# Fitting a minibinder to a Halomonadaceae glycosyltransferase

The target was a glycosyltransferase from the Halomonadaceae, a member of an enzyme class that transfers sugars to other molecules. Its sequence may represent a single domain of the protein.

Target sequence: MTHVTAIHQFHHGVDIGDGVTNSMLFIRKLLRSMGFKSEIFAVNIPSRLQSVVKPYHGLEAYSADTTRLLQHHSMGHELGEWINKLAIPRVLVYHNITPSEFFSPGSDYRRYAELGREQLRQWRESFEGMIAVSEYNAEDLAELGYAREQVSVIPLLVDMDNLGTSEPPRPALSQTLHPSLHVRPALLFVGRIVENKRQHLLLEMLWYLHRMSEPNQQPLPMLILAGGGDTTPYGHFIRQRAHQLHLDDSLIMPGKVDDQLLQALYQHSDAFVCASAHEGFGMPLLEAMVAGCPVVAMNTSNIPHTLGEGGLVLNEQDPATMAAAVGLMLEDSALRRSVLEGQHRSLGRYQPSLLAEQLKSWLHTTLNITPPGSTTDVQGS

The site was mostly helical. It combined a stretch from Trp207 to Asn216 with another from Leu312 to Leu335, mixing hydrophobic side chains with acidic ones. The starting binder had 65 residues and laid two helices against this surface.

Starting binder: NAKILKKMIKYMAKVIEKMFGGEVDLSFLLDDDDDDDDEETIKKLEKKLKKLFKIFKEQLKKRKK

Here is the predicted structure of the unmutated complex.
């Protein structure tokens, strides 16, 4: 007789603030609250995570009798054959692989994105069950040869209780970032400064929005692009483009920001704007909704799925169309209120208690696993 | 949805009027459409909005010269 008492997790890499790492920490909390033993295993573990994440070799000590493994996958890695040799039955948790065309030919990122998709093809028959974090990602698996009806969608991405709230209030951005934000609207994007996020389209949107704002004598909005990569060739291109468009005094690129400034950005910005060609889950979209920051985004990849009823999601990839949507959002308080109400309703999908029940039900229905100590699963009923 | 599209059309028409004065003909906006979210109404509103953006971009290019 077999009974599961431990559900462990693996991802090849972990890092502070990483979306997959945050997902694994949240899932571990949920599994432990159900009575399972649950540890996280990875290859390269930063010193700050060594007390909470274990070296991957530790998984070799477990067997099929009482242990299952959640294998998180978001990119190709070198341990594909090693993980296939483990005795532990495995569950896929698929997060997203950025399409390889968004990376330069011959780059390591492109190679690992392609490897990651090939590994998923190879593993089609290797899992006891499959979870995707969104409908978009479930369809991605279907394109790789998984039976769509065997892929469950459970957005196990973050403990929403750990995301910032309006309390306590953070200091105003005019005090912590730029004095002009006392009167000028703040438009925020959070994400690495890379080509697939298309920050250059946000800059073009800002140019149009300035043109639309001048006839009404409204304060000219500022654009804040928070995230690492501001010193890369693409980051340099963004600054050069801002100069060409005469937007130098309207663009703020602070680089990576600490948690306090990040919370202030979400809390005090007038809109969150997203022109990405591709987002995995798009954690900043969720963070903006939690903070009560109205979202305007282009309709690509996961974005409409993450937002649900939230935000203004634009089918047109045109920066001028986006500028008009942002301008309207800034001016029309009834529309802004309606958008925020939709964002609040959308957040219901990410409530930790709901996700805990979804995971518990899924373990029972799909894997015939019941939490330790449940009397309803003991013989003698 | 039709309500948001109508708001954007009104917003852009106001911007064009203030920026360019009466240099452009916006009479195509006088045809008052329903508030229904049916497919035909949405297509009409999207077409009107695209025309407004085309006018806006063309007029901006003229002033840059």
């Amino acid at each position: 007789m077999t009974h599961v008492t431990a559900i462990h997790q693996f991802h090849h890499g972990v890092d502070i603030g990483d979306g997959v790492t945050n997902s694994m920490l949240f899932i571990r909390k949920l599994l432990r609250s159900m009575g399972f033993k649950s540890e996280i295993f990875a290859v390269n573990i930063p010193s700050r995570l060594q007390s909470v994440v274990k070296p991957y070799h530790g998984l070799e000590a477990y067997s099929a009798d009482t242990t299952r493994l959640l294998q998180h996958h978001s990119m190709g890695h070198e341990l594909g054959e090693w993980i296939n040799k483990l005795a532990i039955p495995r569950v896929l948790v698929y997060h997203n692989i950025t399409p390889s065309e968004f990376f330069s030919p011959g780059s390591d990122y492109r190679r690992y994105a392609e490897l990651g998709r090939e590994q998923l093809r190879q593993w089609r028959e290797s899992f006891e069950g499959m979870i995707a974090v969104s409908e978009y990602n479930a369809e991605d698996l279907a394109e790789l040869g998984y039976a769509r009806e065997q892929v469950s969608v459970i957005p196990l991405l973050v403990d929403m209780d750990n995301l910032g709230t309006s309390e306590p209030p953070r200091p105003a951005l005019s005090q912590t970032l730029h004095p002009s934000l006392h009167v000028r609207p703040a438009l925020l994007f959070v994400g690495r400064i890379v080509e697939n996020k298309r920050q250059h389209l946000l800059l073009e949107m800002l140019w149009y929005l300035h043109r639309m704002s001048e006839p009404n004598q409204q304060p000219l909005p500022m654009l804040i692009l928070a995230g690492g990569g501001d010193t890369t060739p693409y980051g340099h291109f963004i600054r050069q483009r801002a100069h060409q468009l005469h937007l130098d005094d309207s663009l703020i690129m602070p680089g990576k920001v600490d948690d306090q400034l990040l919370q202030a950005l979400y809390q005090h910005s007038d809109a969150f704007v997203c022109a990405s060609a591709h987002e995995g889950f798009g954690m900043p979209l969720l963070e903006a909704m939690v903070a009560g920051c109205p979202v305007v985004a282009m309709n690509t990849s996961n974005i409409p799925h993450t937002l649900g009823e939230g935000g203004l999601v634009l089918n047109e990839q045109d920066p001028a169309t986006m500028a008009a949507a942002v301008g309207l959002m800034l001016e029309d308080s009834a529309l802004r209120r309606s958008v925020l109400e939709g964002q609040h309703r959308s957040l219901g999908r990410y409530q930790p208690s709901l996700l805990a029940e979804q995971l518990k039900s899924w373990l029972h229905t799909t894997l015939n696993i019941t939490p330790p100590g449940s009397t309803t699963d003991v013989q003698g009923s | 949805n039709a309500k948001i599209l109508k708001k954007m059309i009104k917003y852009m028409a106001k911007v064009i009027e203030k920026m360019f004065g009466g240099e452009v003909d916006l009479s195509f906006l006088l045809d008052d459409d329903d508030d229904d979210d049916d497919e035909e109404t949405i297509k009409k509103l999207e077409k009107k909005l695209k025309k407004l953006f085309k006018i806006f971009k063309e007029q901006l290019k003229k002033r840059k010269k």

Every structure and binding outcome here was computed, and nothing was measured. A script chose each substitution and applied it to the best design so far, the incumbent, against which the mutant was then judged.

## 1. T41I

The first mutant replaced Thr41, in the binder's second helix, with isoleucine. The threonine had no lasting contact with the target.

There was reason to expect that T41I made binding neither stronger nor weaker. Ile41 also stayed clear of the target, so its extra hydrophobic surface presumably had nothing there to cover. The starting design remained the incumbent.

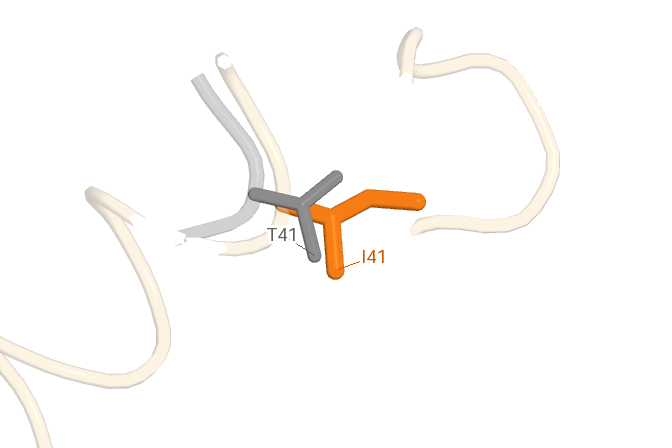
T41I, with no target residue near enough to draw; close-ups show the old side chain in gray, the new one in orange and target residues in blue. The close-ups each come from a single predicted structure, whose polar contacts are dashed; only those that persist from model to model count as bonds in the text.

## 2. K7L

Lys7, in the binder's first helix, rested against the target's Leu328 and formed a salt bridge with Asp332. This mutant made it a leucine.

The prediction flagged K7L as probably looser than the incumbent, and it was dropped. Leu7 still touched Leu328, and the binder's Ile4 gained the target's Leu312, but the salt bridge was gone. Lysine likely suited this spot because it offers both a hydrocarbon stem for packing and a charged tip.

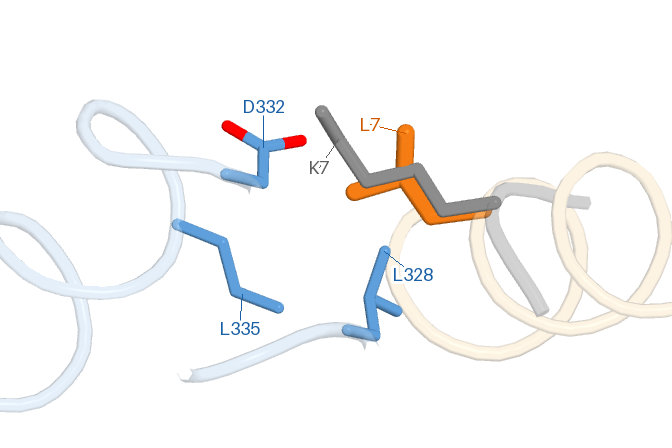
K7L beside the target's Leu328, Asp332 and Leu335.

## 3. K14R

Further along the first helix, the binder's Lys14 paired with the target's Glu331. Here it became arginine.

The K14R change seemed to help predicted binding, and this mutant became the incumbent. Arg14 kept the salt bridge, while the binder's Ile4 picked up the target's Leu312. That second contact had also appeared with K7L, so it was no guarantee of a gain. Arginine's broad guanidinium group may have engaged the glutamate better, though the contacts alone did not settle it.

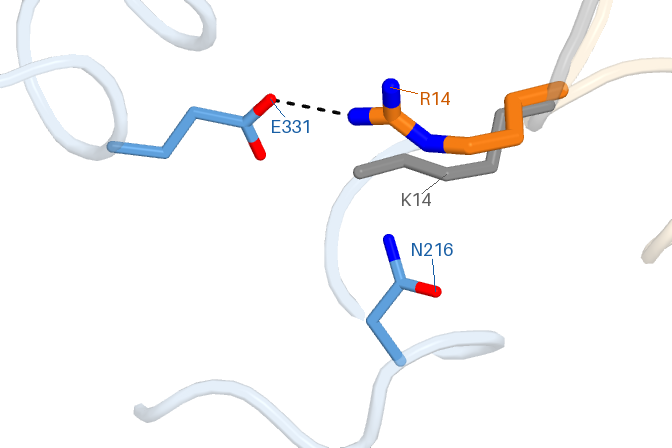
K14R with the target's Asn216 and Glu331.

## 4. L60Y

Leu60, late in the binder's second helix, nestled against the target's Trp207, Tyr208 and Arg211. The substitution put a tyrosine there.

With L60Y, the binder was expected to bind far less tightly, and the incumbent stayed. Tyr60 touched Trp207 and Arg211 and hydrogen-bonded to the latter, but lost Tyr208.

Other binder residues were affected too. Phe56 traded the target's Met212 for Arg211, Met19 lost its contact with Arg211, and Glu46 came near the like-charged target residue Glu316. The rigid ring probably fitted poorly where leucine had sat, disturbing more than a hydrogen bond could repay.

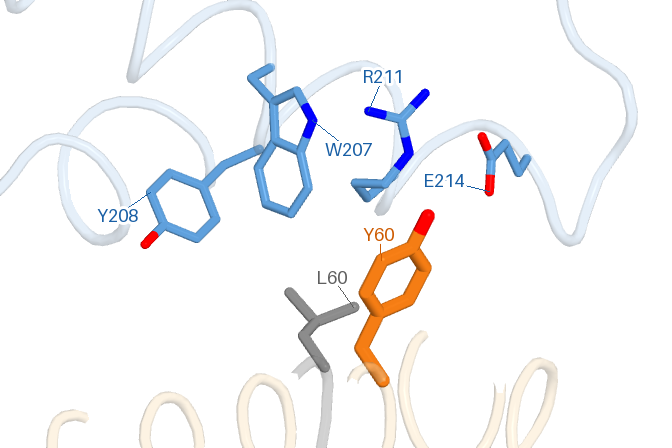
L60Y among the target's Trp207, Tyr208, Arg211 and Glu214.

## 5. F53I

The binder's Phe53, in the second helix, lay across the target's Ala320, Thr321 and Ala324. It was exchanged for isoleucine.

There was reason to expect that F53I made binding stronger, and it joined K14R in a new incumbent. Ile53 kept Ala320 and Thr321 but no longer reached Ala324. Elsewhere, the binder's Met8 gained the target's Leu328, and its Glu46 formed a hydrogen bond with the target's Asn315. Small target side chains make a shallow surface, and a less bulky partner may have let the helices settle more closely onto it.

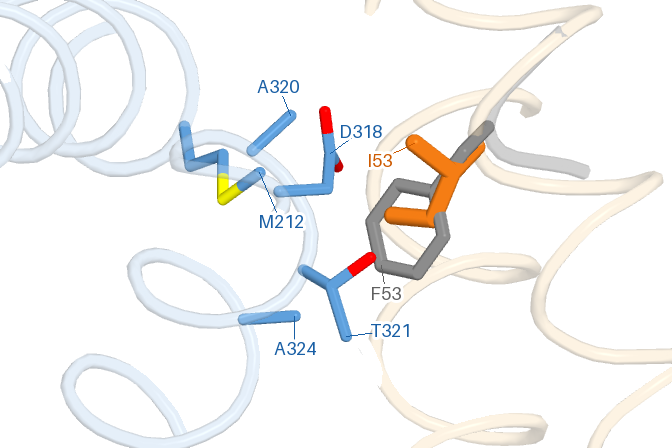
F53I with nearby target residues, including Ala320, Thr321 and Ala324.

## 6. K50R

In the incumbent, Lys50 of the second helix touched the target's Glu316 without the salt bridge it had made at the start. This mutant carried arginine instead.

K50R was predicted to be probably indistinguishable from the incumbent and was not kept. Arg50 did form a salt bridge with Glu316. Such pairs can be worth little when water competes for both charges, which may have been the case here.

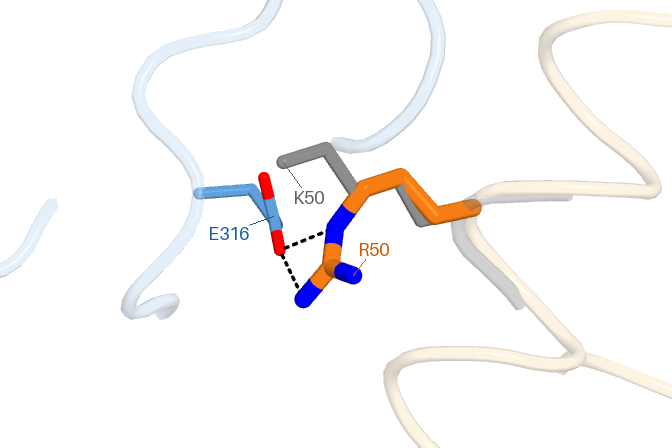
K50R next to the target's Glu316.

## 7. K3E

Lys3, near the start of the binder's first helix, had no regular partner on the target. Glutamate reversed its charge.

The K3E change seemed to do nothing to predicted binding, leaving the incumbent in place. Glu3 found no partner either, and was probably too far from the target's acidic residues for its charge to matter.

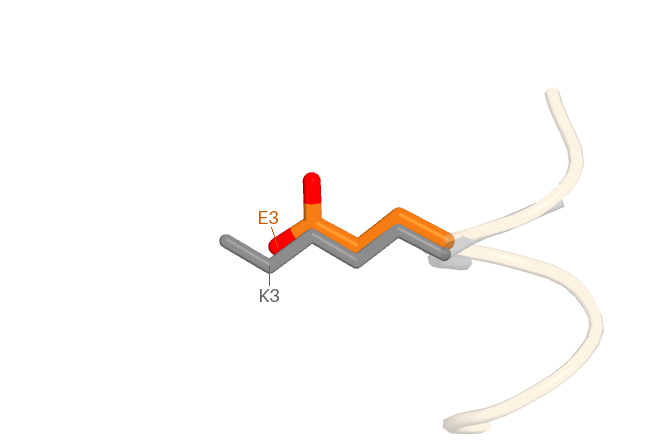
K3E, with no target residue close enough to appear.

## 8. V15D

Val15, in the binder's first helix, sat against the target's Met212. The substitution introduced an aspartate.

With V15D, the binder was expected to bind much more weakly, so the mutant was discarded. Asp15 hydrogen-bonded to the target's Asn216 but gave up Met212. The binder's Met19 also lost Arg211, while its Lys57 gained Ala320. The likely cost was exchanging a hydrophobic contact for a charge that is expensive to pull out of water. Aspartate is also a poor helix former.

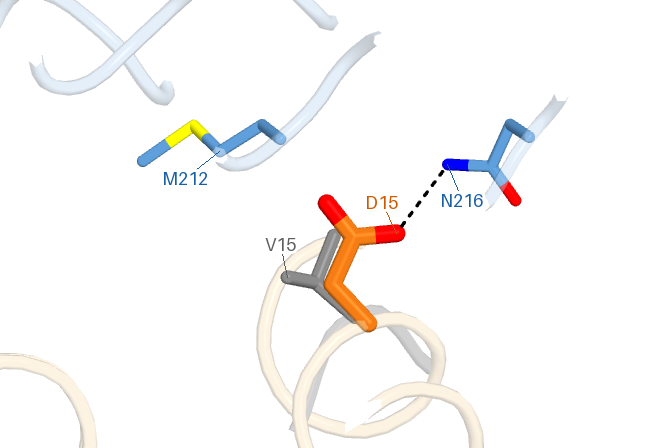
V15D near the target's Met212 and Asn216.

## 9. D35E

Asp35 lay in the binder's acidic loop, with no steady hold on the target. Glutamate lengthened it by a methylene group.

The model gave reason to expect neither stronger nor weaker binding from D35E, and the incumbent stood. Glu35 kept the same charge and remained out of contact, so the interface presumably felt little difference.

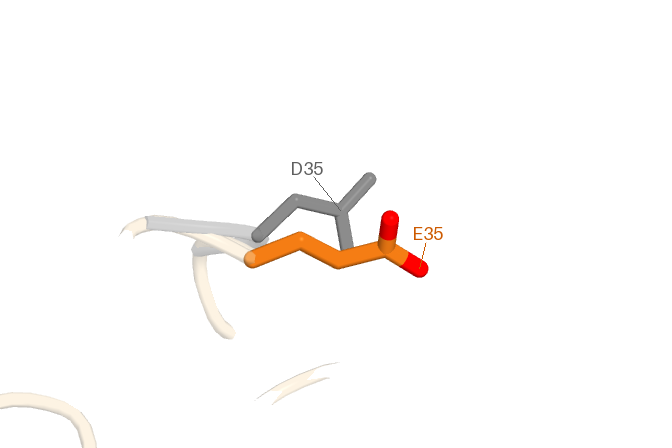
D35E, with no target residue within drawing range.

## 10. K65Q

The binder's last residue, Lys65, made no persistent contact with the target. This mutant replaced it with neutral glutamine.

The prediction flagged K65Q as probably level with the incumbent, and it was set aside. Gln65 was similarly unengaged, suggesting that this terminal side chain's charge contributed little.

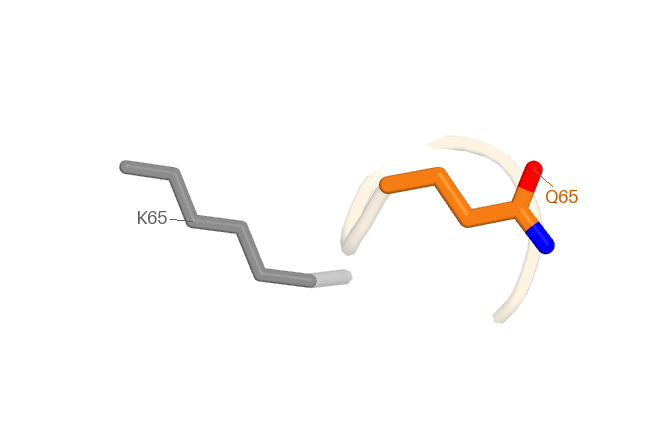
K65Q, with no target residue near enough to show.

## 11. V15L

This mutant returned to the binder's Val15, which touched the target's Met212, and made it a leucine.

The V15L change seemed to leave predicted binding where it was, so valine stayed. Leu15 held Met212 and also reached the target's Pro215, while the binder's Met19 lost Arg211. Taken with V15D, this suggested that hydrophobic character mattered more here than exact size.

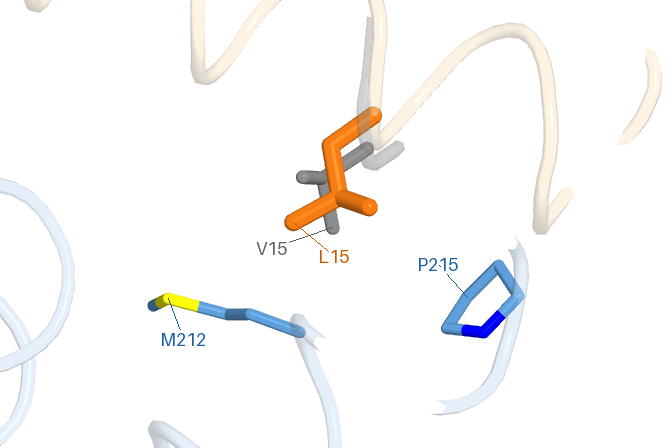
V15L against the target's Met212 and Pro215.

## 12. M19A

Met19, toward the end of the binder's first helix, leaned on the target's Arg211 and Pro215. It was trimmed to alanine.

With M19A, the binder was expected to bind about as tightly, and the incumbent was retained. Ala19 still touched Pro215 but lost Arg211, which the binder's Phe56 now contacted. Either that compensated or the methionine's reach had been worth little. The latter would also fit V15L, which lost the same contact at no evident cost.

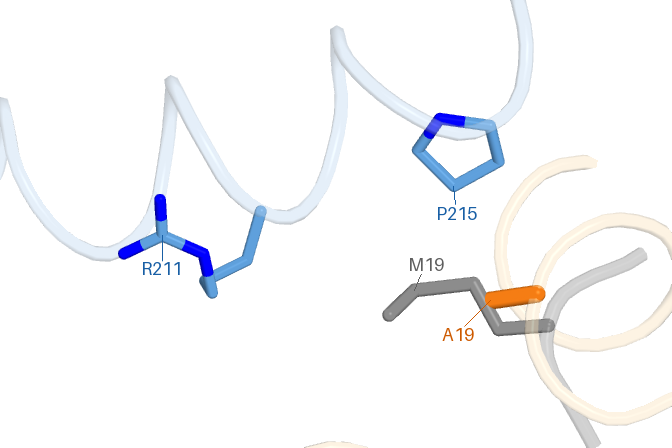
M19A with the target's Arg211 and Pro215.

## 13. L49V

Leu49, in the binder's second helix, only grazed the target's Thr321. It was shortened to valine.

There was reason to expect much the same binding with L49V, and it was not carried forward. Val49 brushed Thr321 just as lightly, so the position was probably too peripheral for the size difference to count.

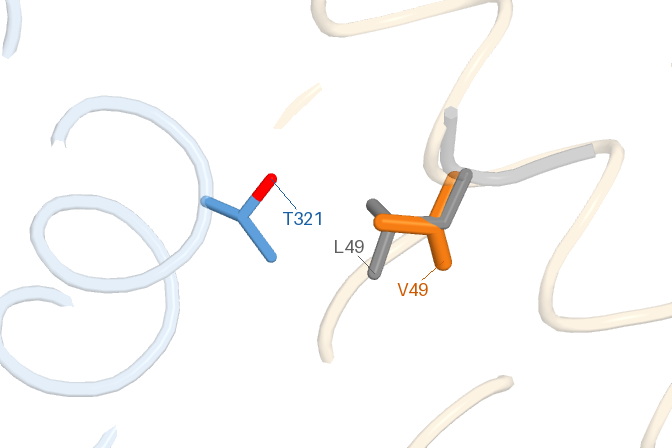
L49V near the target's Thr321.

## 14. K64I

Lys64, in the binder's tail, had only a glancing contact with the target's Trp207. The substitution made it isoleucine.

K64I was flagged as probably binding like the incumbent in the model, and it was not adopted. Ile64 did settle against Trp207. A hydrophobic side chain suits an indole ring, but a contact from a potentially mobile tail may have added little.

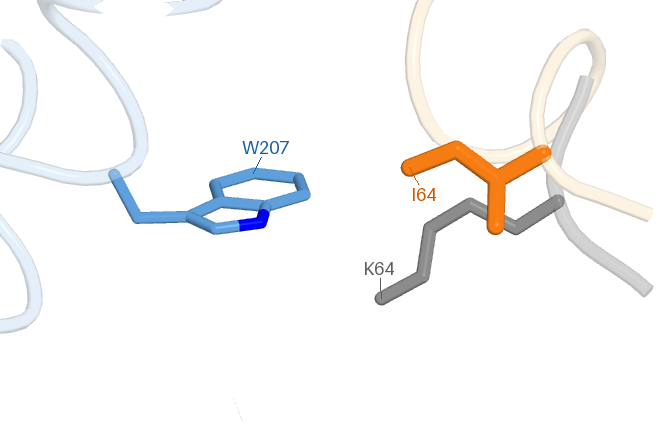
K64I beside the target's Trp207.

## The resulting design

The best design carried K14R and F53I. It was predicted to bind far better than the starting binder, and its interface was modelled with confidence.

Final binder: NAKILKKMIKYMARVIEKMFGGEVDLSFLLDDDDDDDDEETIKKLEKKLKKLIKIFKEQLKKRKK

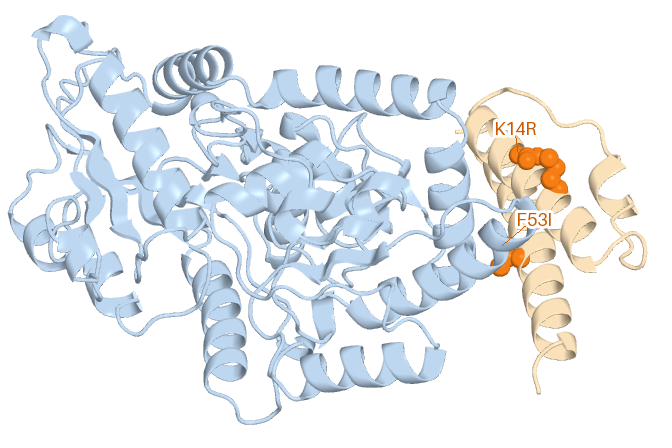
The whole final complex, with the target in pale blue, the binder in pale orange and side chains that differ from the start as orange spheres.

## What this target wants

The predictions favored a hydrophobic center flanked by positive charges. On the binder's first helix, Ile4, Met8, Tyr11 and Met12 covered a target surface that included Ala324, Leu328 and Leu335. On the second, Phe56 met the target's Tyr208 and Met212, and Lys57 paired with Asp318. None of these was varied, so their roles rested on modelled contacts alone.

Among tested binder positions, the predictions favored lysine over leucine at 7, opposite the target's Asp332, and arginine over lysine at 14, opposite Glu331. They favored valine or leucine at 15 against Met212, isoleucine over phenylalanine at 53 against Ala320 and Thr321, and leucine at 60 beside Trp207 and Tyr208. The substitutions tried at 3, 19, 35, 41, 49, 50, 64 and 65 made little difference.

The predictions argued against removing the charge at 7, placing an acid at 15, or putting bulky aromatic rings at 53 or 60. Above all, they favored preserving well-fitted hydrophobic packing over trading it for a new hydrogen bond.